Mutations in a nanobody designed against a HeH/LEM domain-containing protein

Target, HeH/LEM domain-containing protein: MFFRIEKQNEQLVVHQSTLSEHESLGWVVLGPEETKKDDKGLSALKVEELKTMLTEKGIDFDPRAKKDDLIALLSEES

Starting nanobody, numbered sequentially like the target: QVQLQESGGGLVQPGGSLRLSCIASGRISSVDLIGWFRQVPGKERTFVSGIEWNEGDTYYVNSVKGRFTISRDRAKNTVYLQMNSLKPEDTAVYYCAAWLAYPYEFYWGQGTQVTVSS

The two are predicted to dock like this:
């Protein structure tokens, strides 16, 4: 689940696992958001966040996989 | 089309409790999340809590964690927000909303006023 957040007229779309940390930094939660169908905001995520999402979905991945490979695994699950 | 009807708002003293209800009707099988938003005059509407309609995962903003509990009764097409330990800063119009990720759509209720005051 992704959320749109706002601080001082800037908006971001973030994964729910980082939501509380962003709120602690002063971001206000506006609501759920679909990232664009193509990448779902995946390229903005850190490798650790991508691995967390794969683990939550039960998708196996190489621990040494590069960011692009992790994104591909998440994007191919349609 | 999804229709939403809120109930349960009112006036309550600090430390008190209220339970909001939201009855959904229409094409609710496509809804991804049903939740609650709130709006204070002069500010934009902000997210409070939500529950994934099918999966049941729950989400809360930091300011309400441990005080509010969202739940659903799928048989009654109803979402509840149990609000405990209410504070004056919780005063707002609370809106029930249904969100669809694809196609991206929001459907909104009419809102219910919650006032926390001595």
């Amino acid at each position: 689940m992704f959320f749109r957040i706002e601080k001082q007229n800037e908006q971001l779309v973030v994964h729910q696992s980082t939501l509380s940390e962003h709120e602690s930094l002063g971001w206000v939660v506006l609501g759920p958001e679909e990232t664009k169908k193509d990448d779902k905001g995946l390229s903005a995520l850190k490798v650790e966040e991508l691995k967390t999402m794969l683990t939550e979905k039960g998708i196996d991945f190489d621990p040494r996989a590069k960011k692009d490979d992790l994104i591909a695994l998440l994007s191919e699950e349609s | 089309q999804v229709q939403l009807q809120e109930s349960g708002g009112g006036l309550v003293q600090p430390g008190g409790s209220l339970r909001l209800s939201c009855i959904a009707s229409g094409r609710i099988s496509s809804v991804d999340l049903i939740g609650w938003f709130r709006q204070v005059p002069g500010k934009e509407r902000t997210f409070v809590s939500g529950i994934e309609w099918n999966e049941g995962d729950t989400y809360y903003v930091n300011s309400v964690k441990g005080r509010f509990t969202i739940s659903r009764d799928r048989a009654k097409n109803t979402v509840y927000l149990q609000m405990n330990s209410l504070k004056p800063e919780d005063t707002a119009v609370y809106y029930c909303a249904a969100w669809l990720a694809y196609p991206y759509e929001f459907y909104w209720g009419q809102g219910t006023q919650v006032t926390v005051s001595s």

All structures and binding outcomes here are computed predictions, and none comes from experiment.

1. The first variant combines L33S, W99Y, Y102A and Y104R. In the starting design, Leu33 and Trp99 cover target Met1 and Pro32, Trp99 also reaches Glu33 and Glu34, Tyr102 grazes Glu34, and Tyr104 hydrogen-bonds to Glu33. The variant shows greatly reduced predicted binding. No reliable pose emerges; shrinking both Leu33 and Trp99 may remove too much nonpolar contact.

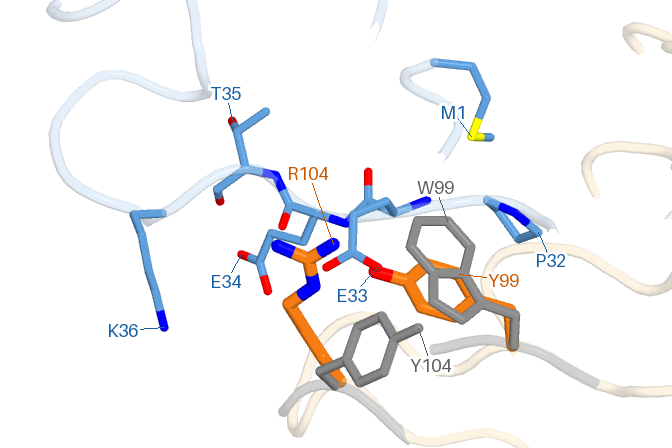
Y104R and W99Y, overlaid on the earlier pose near target Met1 and Pro32 to Lys36, with old side chains gray, new ones orange and target residues blue. Only one of the repeated predictions is pictured each time, with dashes for its possible hydrogen bonds; the description keeps to bonds found in a majority of the models.

2. L33V shortens the leucine on target Met1 and Pro32, while Y59F removes the hydroxyl from a CDR2 ring lying against target Met1, Phe3 and Gln16. Introducing the pair is expected to lower binding sharply. The nanobody has no dependable placement, and either conservative change could be responsible.

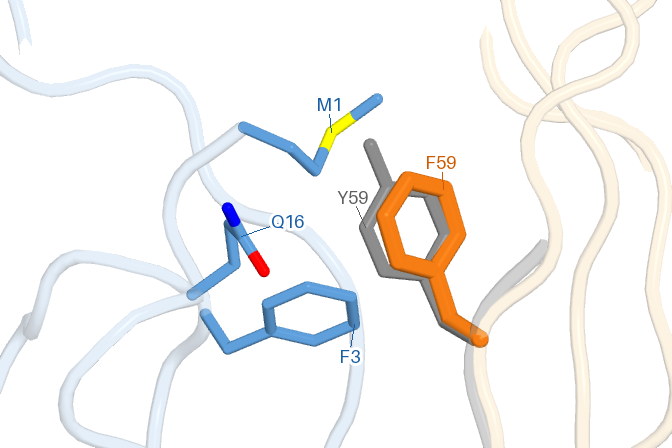
Y59F, overlaid on the earlier pose beside target Met1, Phe3 and Gln16.

3. E52I and Y59W replace CDR2 residues that both touch target Met1, with Tyr59 also meeting Phe3 and Gln16. This variant falls far short of the starting design in predicted binding. Its pose is uncertain; tryptophan may be too bulky here, although the loss of Glu52 could matter too.

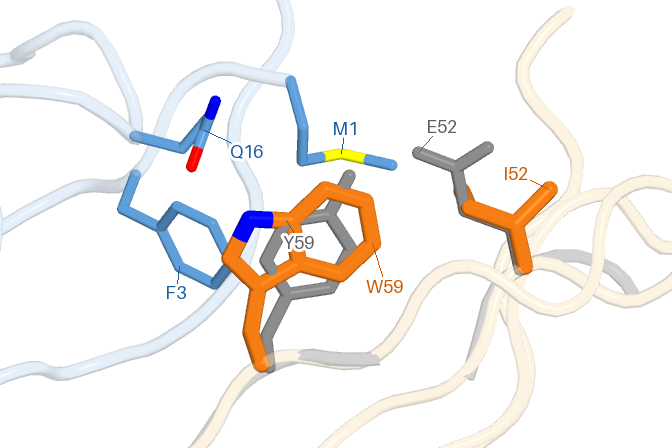
Y59W and E52I, overlaid on the earlier pose beside target Met1, Phe3 and Gln16.

4. Y59H alters the ring on target Met1, Phe3 and Gln16, and Y104R replaces the CDR3 tyrosine hydrogen-bonded to target Glu33. The modeled complex suggests tighter binding, and this variant becomes the working design. His59 keeps the tyrosine's partners, while Arg104 forms a salt bridge with Glu33 despite lying near target Arg4. Charge pairing plausibly helps, though it is not tested alone and did not rescue variant 1.

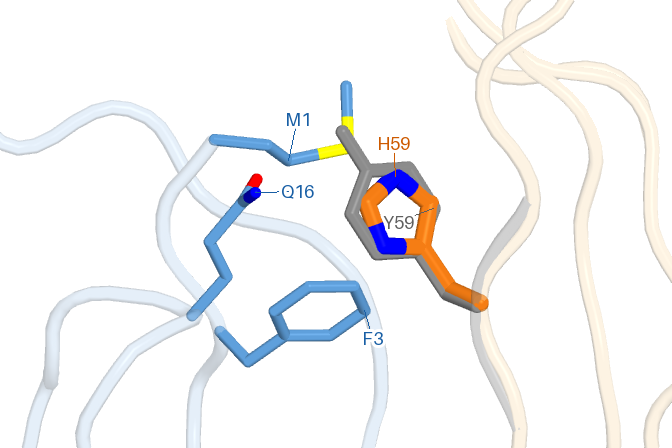
Y59H beside target Met1, Phe3 and Gln16, with the old binder overlaid on the new pose.

5. L33I, H59W, W99V and Y102D enter together. Leu33, His59 and Trp99 surround target Met1, with His59 also on Phe3 and Gln16 and Trp99 on Pro32 and Glu33; Tyr102 contacts target Ala44. The prediction is severely impaired binding. No convincing complex forms, possibly because every change around Met1 alters side-chain shape.

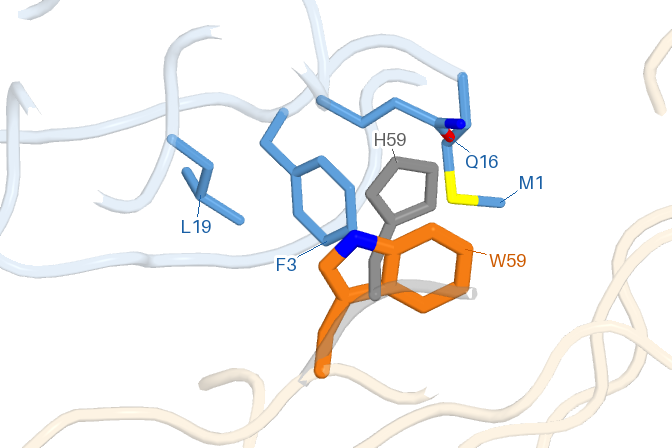
H59W with target Met1, Phe3, Gln16 and Leu19.

6. S30M lengthens a CDR1 residue with no lasting target contact, and F106L removes the CDR3 ring resting on target Pro32. In silico, this looks like a major downgrade. The pose is unresolved. Aromatic rings stack well against proline, so F106L is the likelier cause, though it is not isolated.

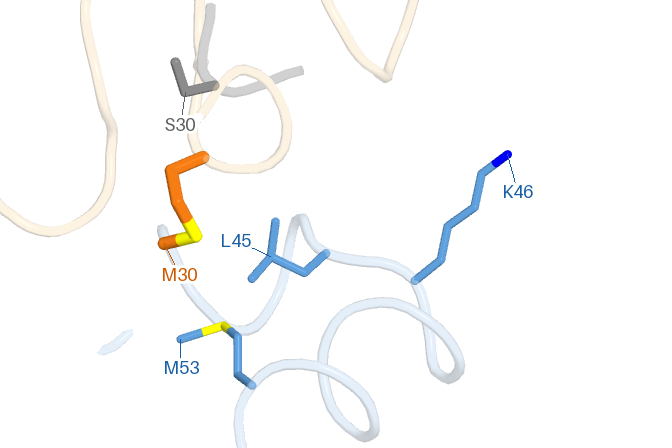
S30M with target Leu45, Lys46 and Met53.

7. W99F reduces the ring over target Met1, Pro32 and Glu33, and F106Y adds a hydroxyl to the ring on Pro32. The variant shows improved predicted binding and becomes the working design. Phe99 retains Pro32 and Glu33, although both it and His59 lose Met1. Tyr106 stays on Pro32 and hydrogen-bonds to its backbone, plausibly adding a polar anchor without giving up packing.

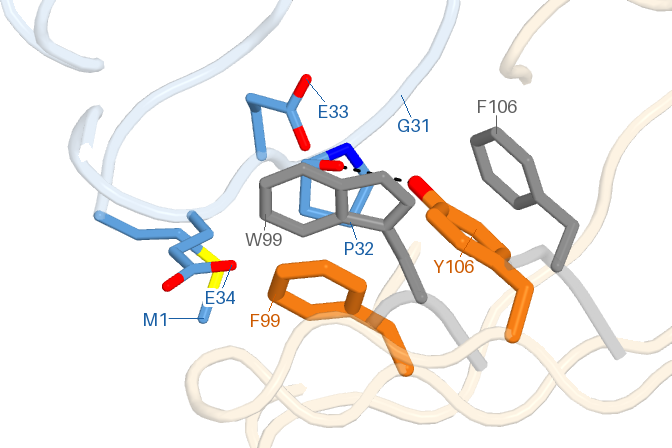
W99F and F106Y with target Met1 and Gly31 to Glu34.

8. L33F, F99N, A101Y and Y102H are combined. Leu33 touches target Met1 and Pro32, Phe99 covers Pro32 and Glu33, and Ala101 and Tyr102 skim Glu34. These mutations are expected to lower binding substantially. The pose shifts: Phe33 keeps its partners, Tyr101 reaches target Leu45, and Asn99 and His102 make no stable contact. His59 trades target Gln16 for Met1, and Tyr106 leaves Pro32. Weakened packing around that proline probably contributes.

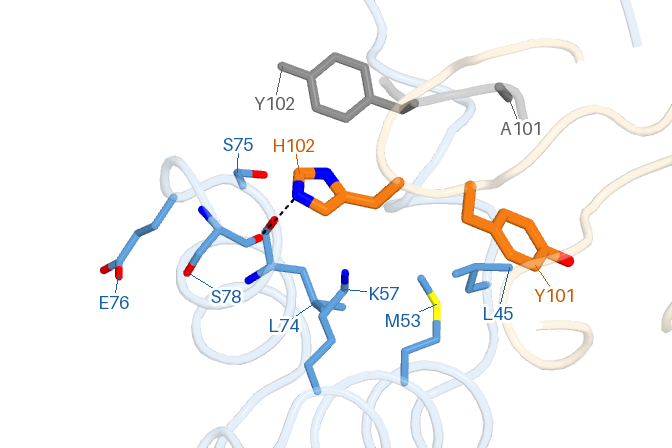
Y102H and A101Y near target Leu45, Met53, Lys57 and Leu74, with the old binder overlaid on the new pose.

9. Y102G removes a side chain that brushes target Glu34, and Y106S truncates the tyrosine that packs and hydrogen-bonds at target Pro32. The variant markedly underperforms the working design in predicted binding. Neither new residue holds the target, Leu33 loses Pro32, and Phe99 loses target Glu33. Tyr106 may support its neighbors, though glycine could also loosen the loop.

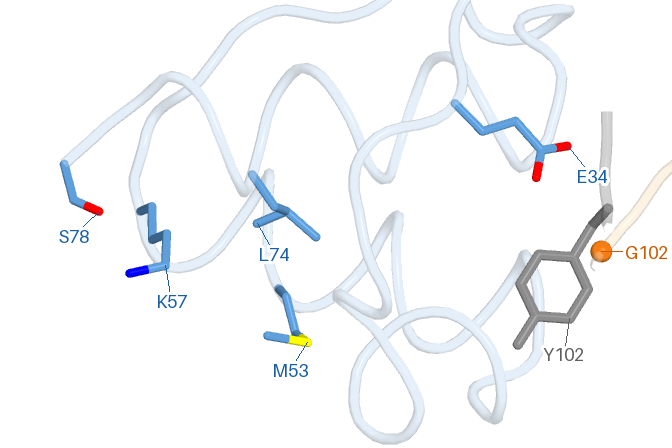
Y102G with target Glu34, Met53, Lys57, Leu74 and Ser78.

10. F99L, A101I, Y102S and R104Y remodel CDR3. Phe99 lies on target Pro32 and Glu33, Ala101 and Tyr102 graze Glu34, and Arg104 touches Glu34 and pairs with Glu33. The modeled complex suggests much looser binding. Leu99 keeps only Pro32, Ile101 and Ser102 are unengaged, Tyr106 leaves Pro32, and His59 exchanges target Gln16 for Met1. Tyr104 hydrogen-bonds to the target backbone from Pro32 to Glu34, which apparently cannot offset the lost packing and salt bridge.

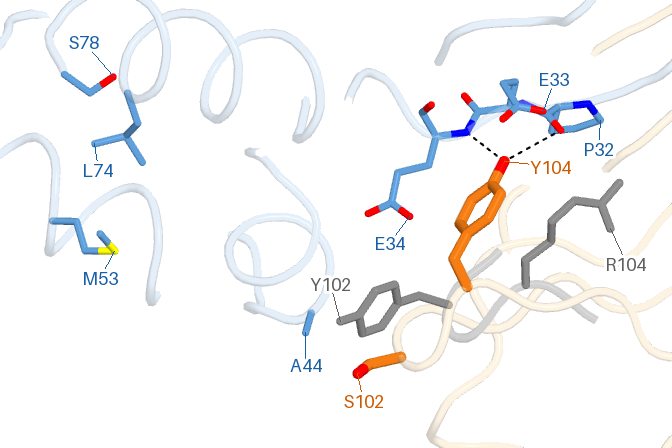
R104Y and Y102S with target residues including Pro32, Glu33, Glu34 and Ala44.

11. S30G in CDR1 and N54E in CDR2 change residues that have no persistent target contact. The prediction is essentially unaltered binding, and the working design is retained. Gly30 and Glu54 also remain unengaged, which probably explains the tolerance.

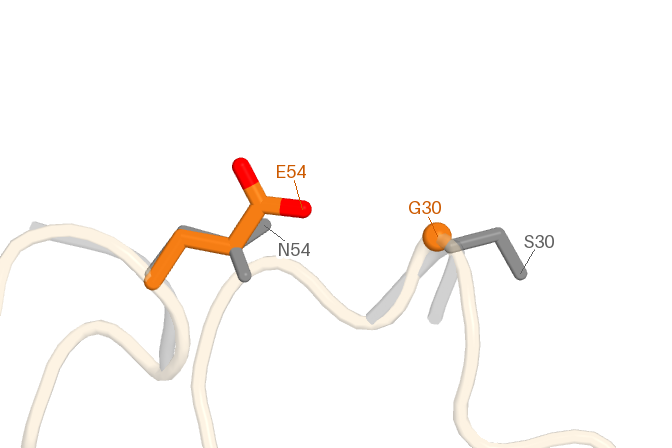
S30G and N54E, with no target residue close enough to be drawn.

12. L33F and F99L exchange the side chains of Leu33, on target Met1 and Pro32, and Phe99, on Pro32 and Glu33. Computationally, the swap looks like a downgrade. Phe33 keeps its partners, but Leu99 only skims target Pro32 to Glu34. Arg104 gains target Thr35 and a hydrogen bond to the Glu33 backbone, and Tyr106 gains Glu34. Even so, a ring at binder position 33 seems unable to replace one at 99.

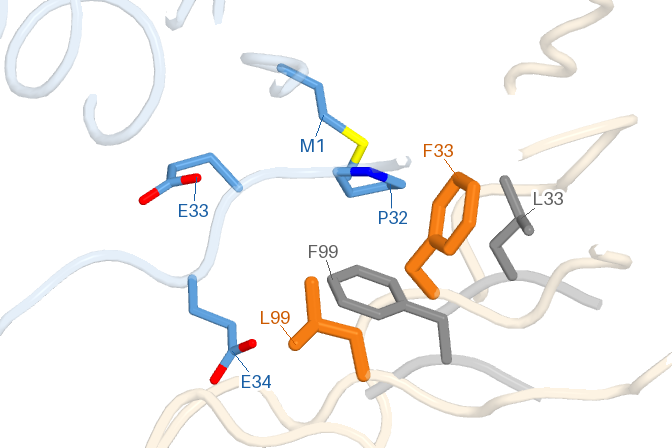
L33F and F99L with target Met1, Pro32, Glu33 and Glu34.

13. L33I moves the branch point of the side chain on target Met1 and Pro32, and E52S shortens another neighbor of Met1. The variant shows greatly reduced predicted binding. No trustworthy pose is found. Packing around Met1 may depend on shape as well as hydrophobicity, but the mutations cannot be separated.

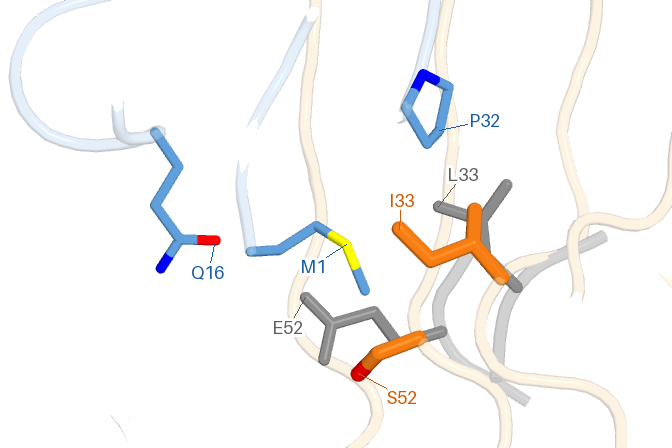
L33I and E52S with target Met1, Gln16 and Pro32.

14. L33R, A101L, Y102F and R104L are made together. Leu33 covers target Met1 and Pro32, Ala101 and Tyr102 lightly touch Glu34, and Arg104 pairs with Glu33. Introducing them is expected to lower binding steeply. The complex is poorly defined, perhaps because a charge enters a nonpolar patch while the salt bridge is removed.

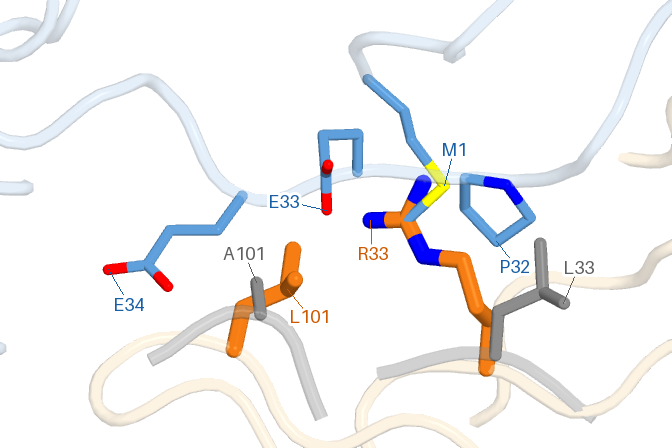
L33R and A101L, overlaid on the earlier pose near target Met1 and Pro32 to Glu34.

15. N54E, E55D and L100F alter loop residues without steady target contacts, and Y102Q replaces a ring that brushes target Glu34. This variant outperforms the working design in predicted binding and takes its place. None of the new residues engages the target. Binder Asp32 and Ala101 now meet target Thr35, while Arg104 loses Glu34 and approaches target Arg4. The loops may settle differently, but the contacts do not clearly explain the gain.

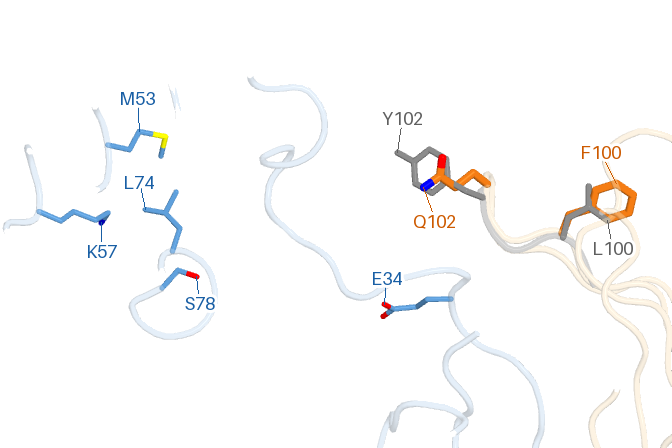
Y102Q and L100F with target Glu34, Met53, Lys57, Leu74 and Ser78.

16. A101S adds a hydroxyl to the alanine on target Thr35, and R104Y replaces the arginine paired with target Glu33. The modeled complex suggests looser binding. Tyr104 hydrogen-bonds to Glu33 and touches Glu34, Ser101 only grazes Glu34, and binder Asp32 loses Thr35. Giving up both the salt bridge and the Thr35 packing probably accounts for the decline.

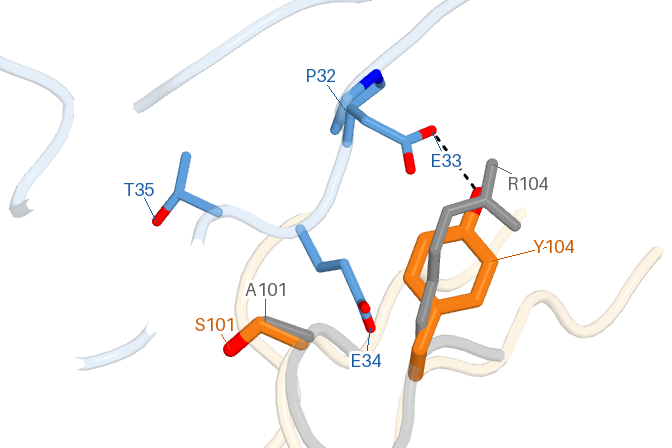
R104Y and A101S with target Pro32, Glu33, Glu34 and Thr35.

17. F99H makes the ring on target Met1, Pro32 and Glu33 polar, and R104K changes the base paired with Glu33. The prediction is strongly impaired binding. Lys104 preserves the salt bridge. His99 hydrogen-bonds to the Pro32 backbone but loses Met1 and Glu33, and binder Asp32 and Ala101 leave target Thr35. A salt bridge seems insufficient when the surrounding packing thins.

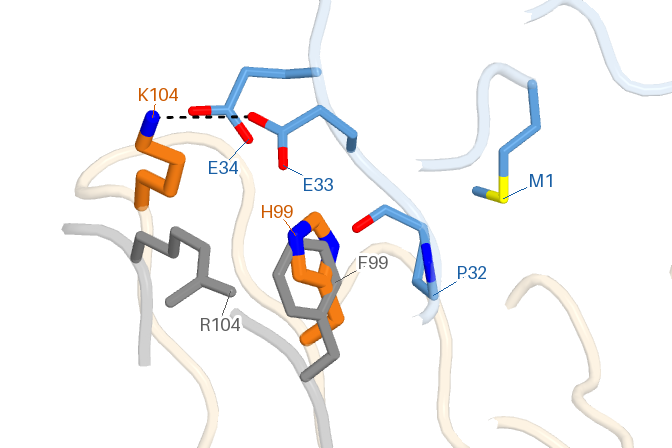
F99H and R104K with target Met1, Pro32, Glu33 and Glu34.

18. L33A trims the leucine on target Met1 and Pro32, and A101S modifies the alanine on target Thr35. In silico, the pair looks like a downgrade. Ser101 keeps Thr35 and adds a hydrogen bond to it, whereas Ala33 scarcely reaches Met1. The lost nonpolar contact probably outweighs the new bond.

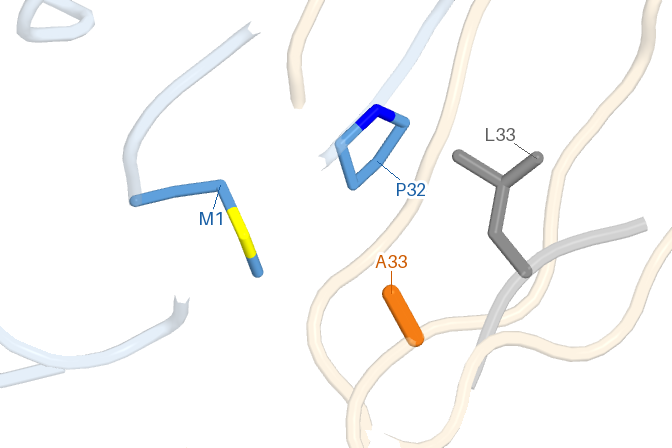
L33A with target Met1 and Pro32.

19. H59D puts an acid in place of the ring on target Phe3 and Gln16, and F99W enlarges the ring on target Met1, Pro32 and Glu33. The variant shows greatly reduced predicted binding. Its placement is unreliable. Since earlier designs accommodate Trp99, a charge beside Phe3 is the more likely cause.

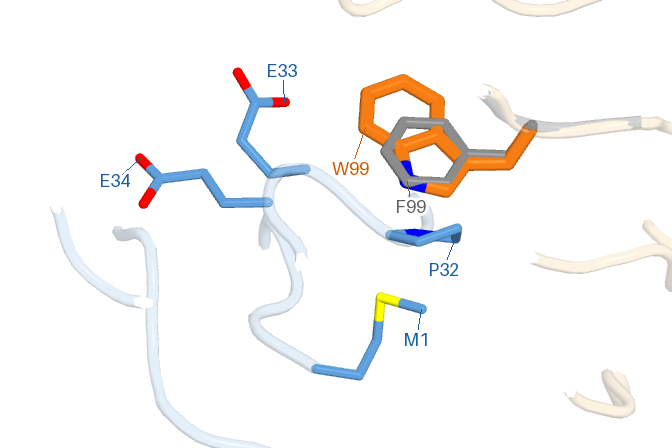
F99W, overlaid on the earlier pose near target Met1 and Pro32 to Glu34.

The best design is variant 15, which carries N54E, E55D, Y59H, W99F, L100F, Y102Q, Y104R and F106Y. It has a confidently modeled interface and is predicted to bind far better than the starting design.

Final nanobody: QVQLQESGGGLVQPGGSLRLSCIASGRISSVDLIGWFRQVPGKERTFVSGIEWEDGDTHYVNSVKGRFTISRDRAKNTVYLQMNSLKPEDTAVYYCAAFFAQPREYYWGQGTQVTVSS

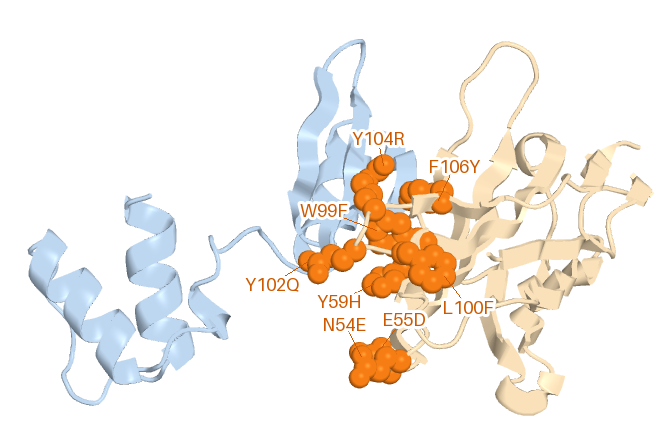
The final complex, with the target pale blue, the binder pale orange and side chains that differ from the start as orange spheres.

The predictions favor a binder that covers target Met1 and Pro32 with closely fitted, largely nonpolar side chains: leucine at 33, phenylalanine at 99 and tyrosine at 106, which also hydrogen-bonds to the Pro32 backbone. They favor histidine at 59 against target Phe3 and Gln16, arginine at 104 opposite target Glu33, and retaining Glu52 on Met1 and Ala101 on Thr35. Binder positions 54, 55, 100 and 102 accept some changes.

The framework supplies the rest of the modeled interface and was never varied. Phe47 pairs backbones with target Val29, and Phe37, Glu44, Thr46 and Phe47 cover the strand from target Val28 to Gly31. Val61 and Asn62 meet the target helix, where Asn62 hydrogen-bonds to Ser20 and Glu23.

Because mutations always came in groups, individual preferences remain inferences. With that limit, the predictions favor avoiding replacement of Leu33, tryptophan or an acid at 59, nonaromatic or polar residues at 99, loss of the ring at 106, and loss of the positive charge at 104.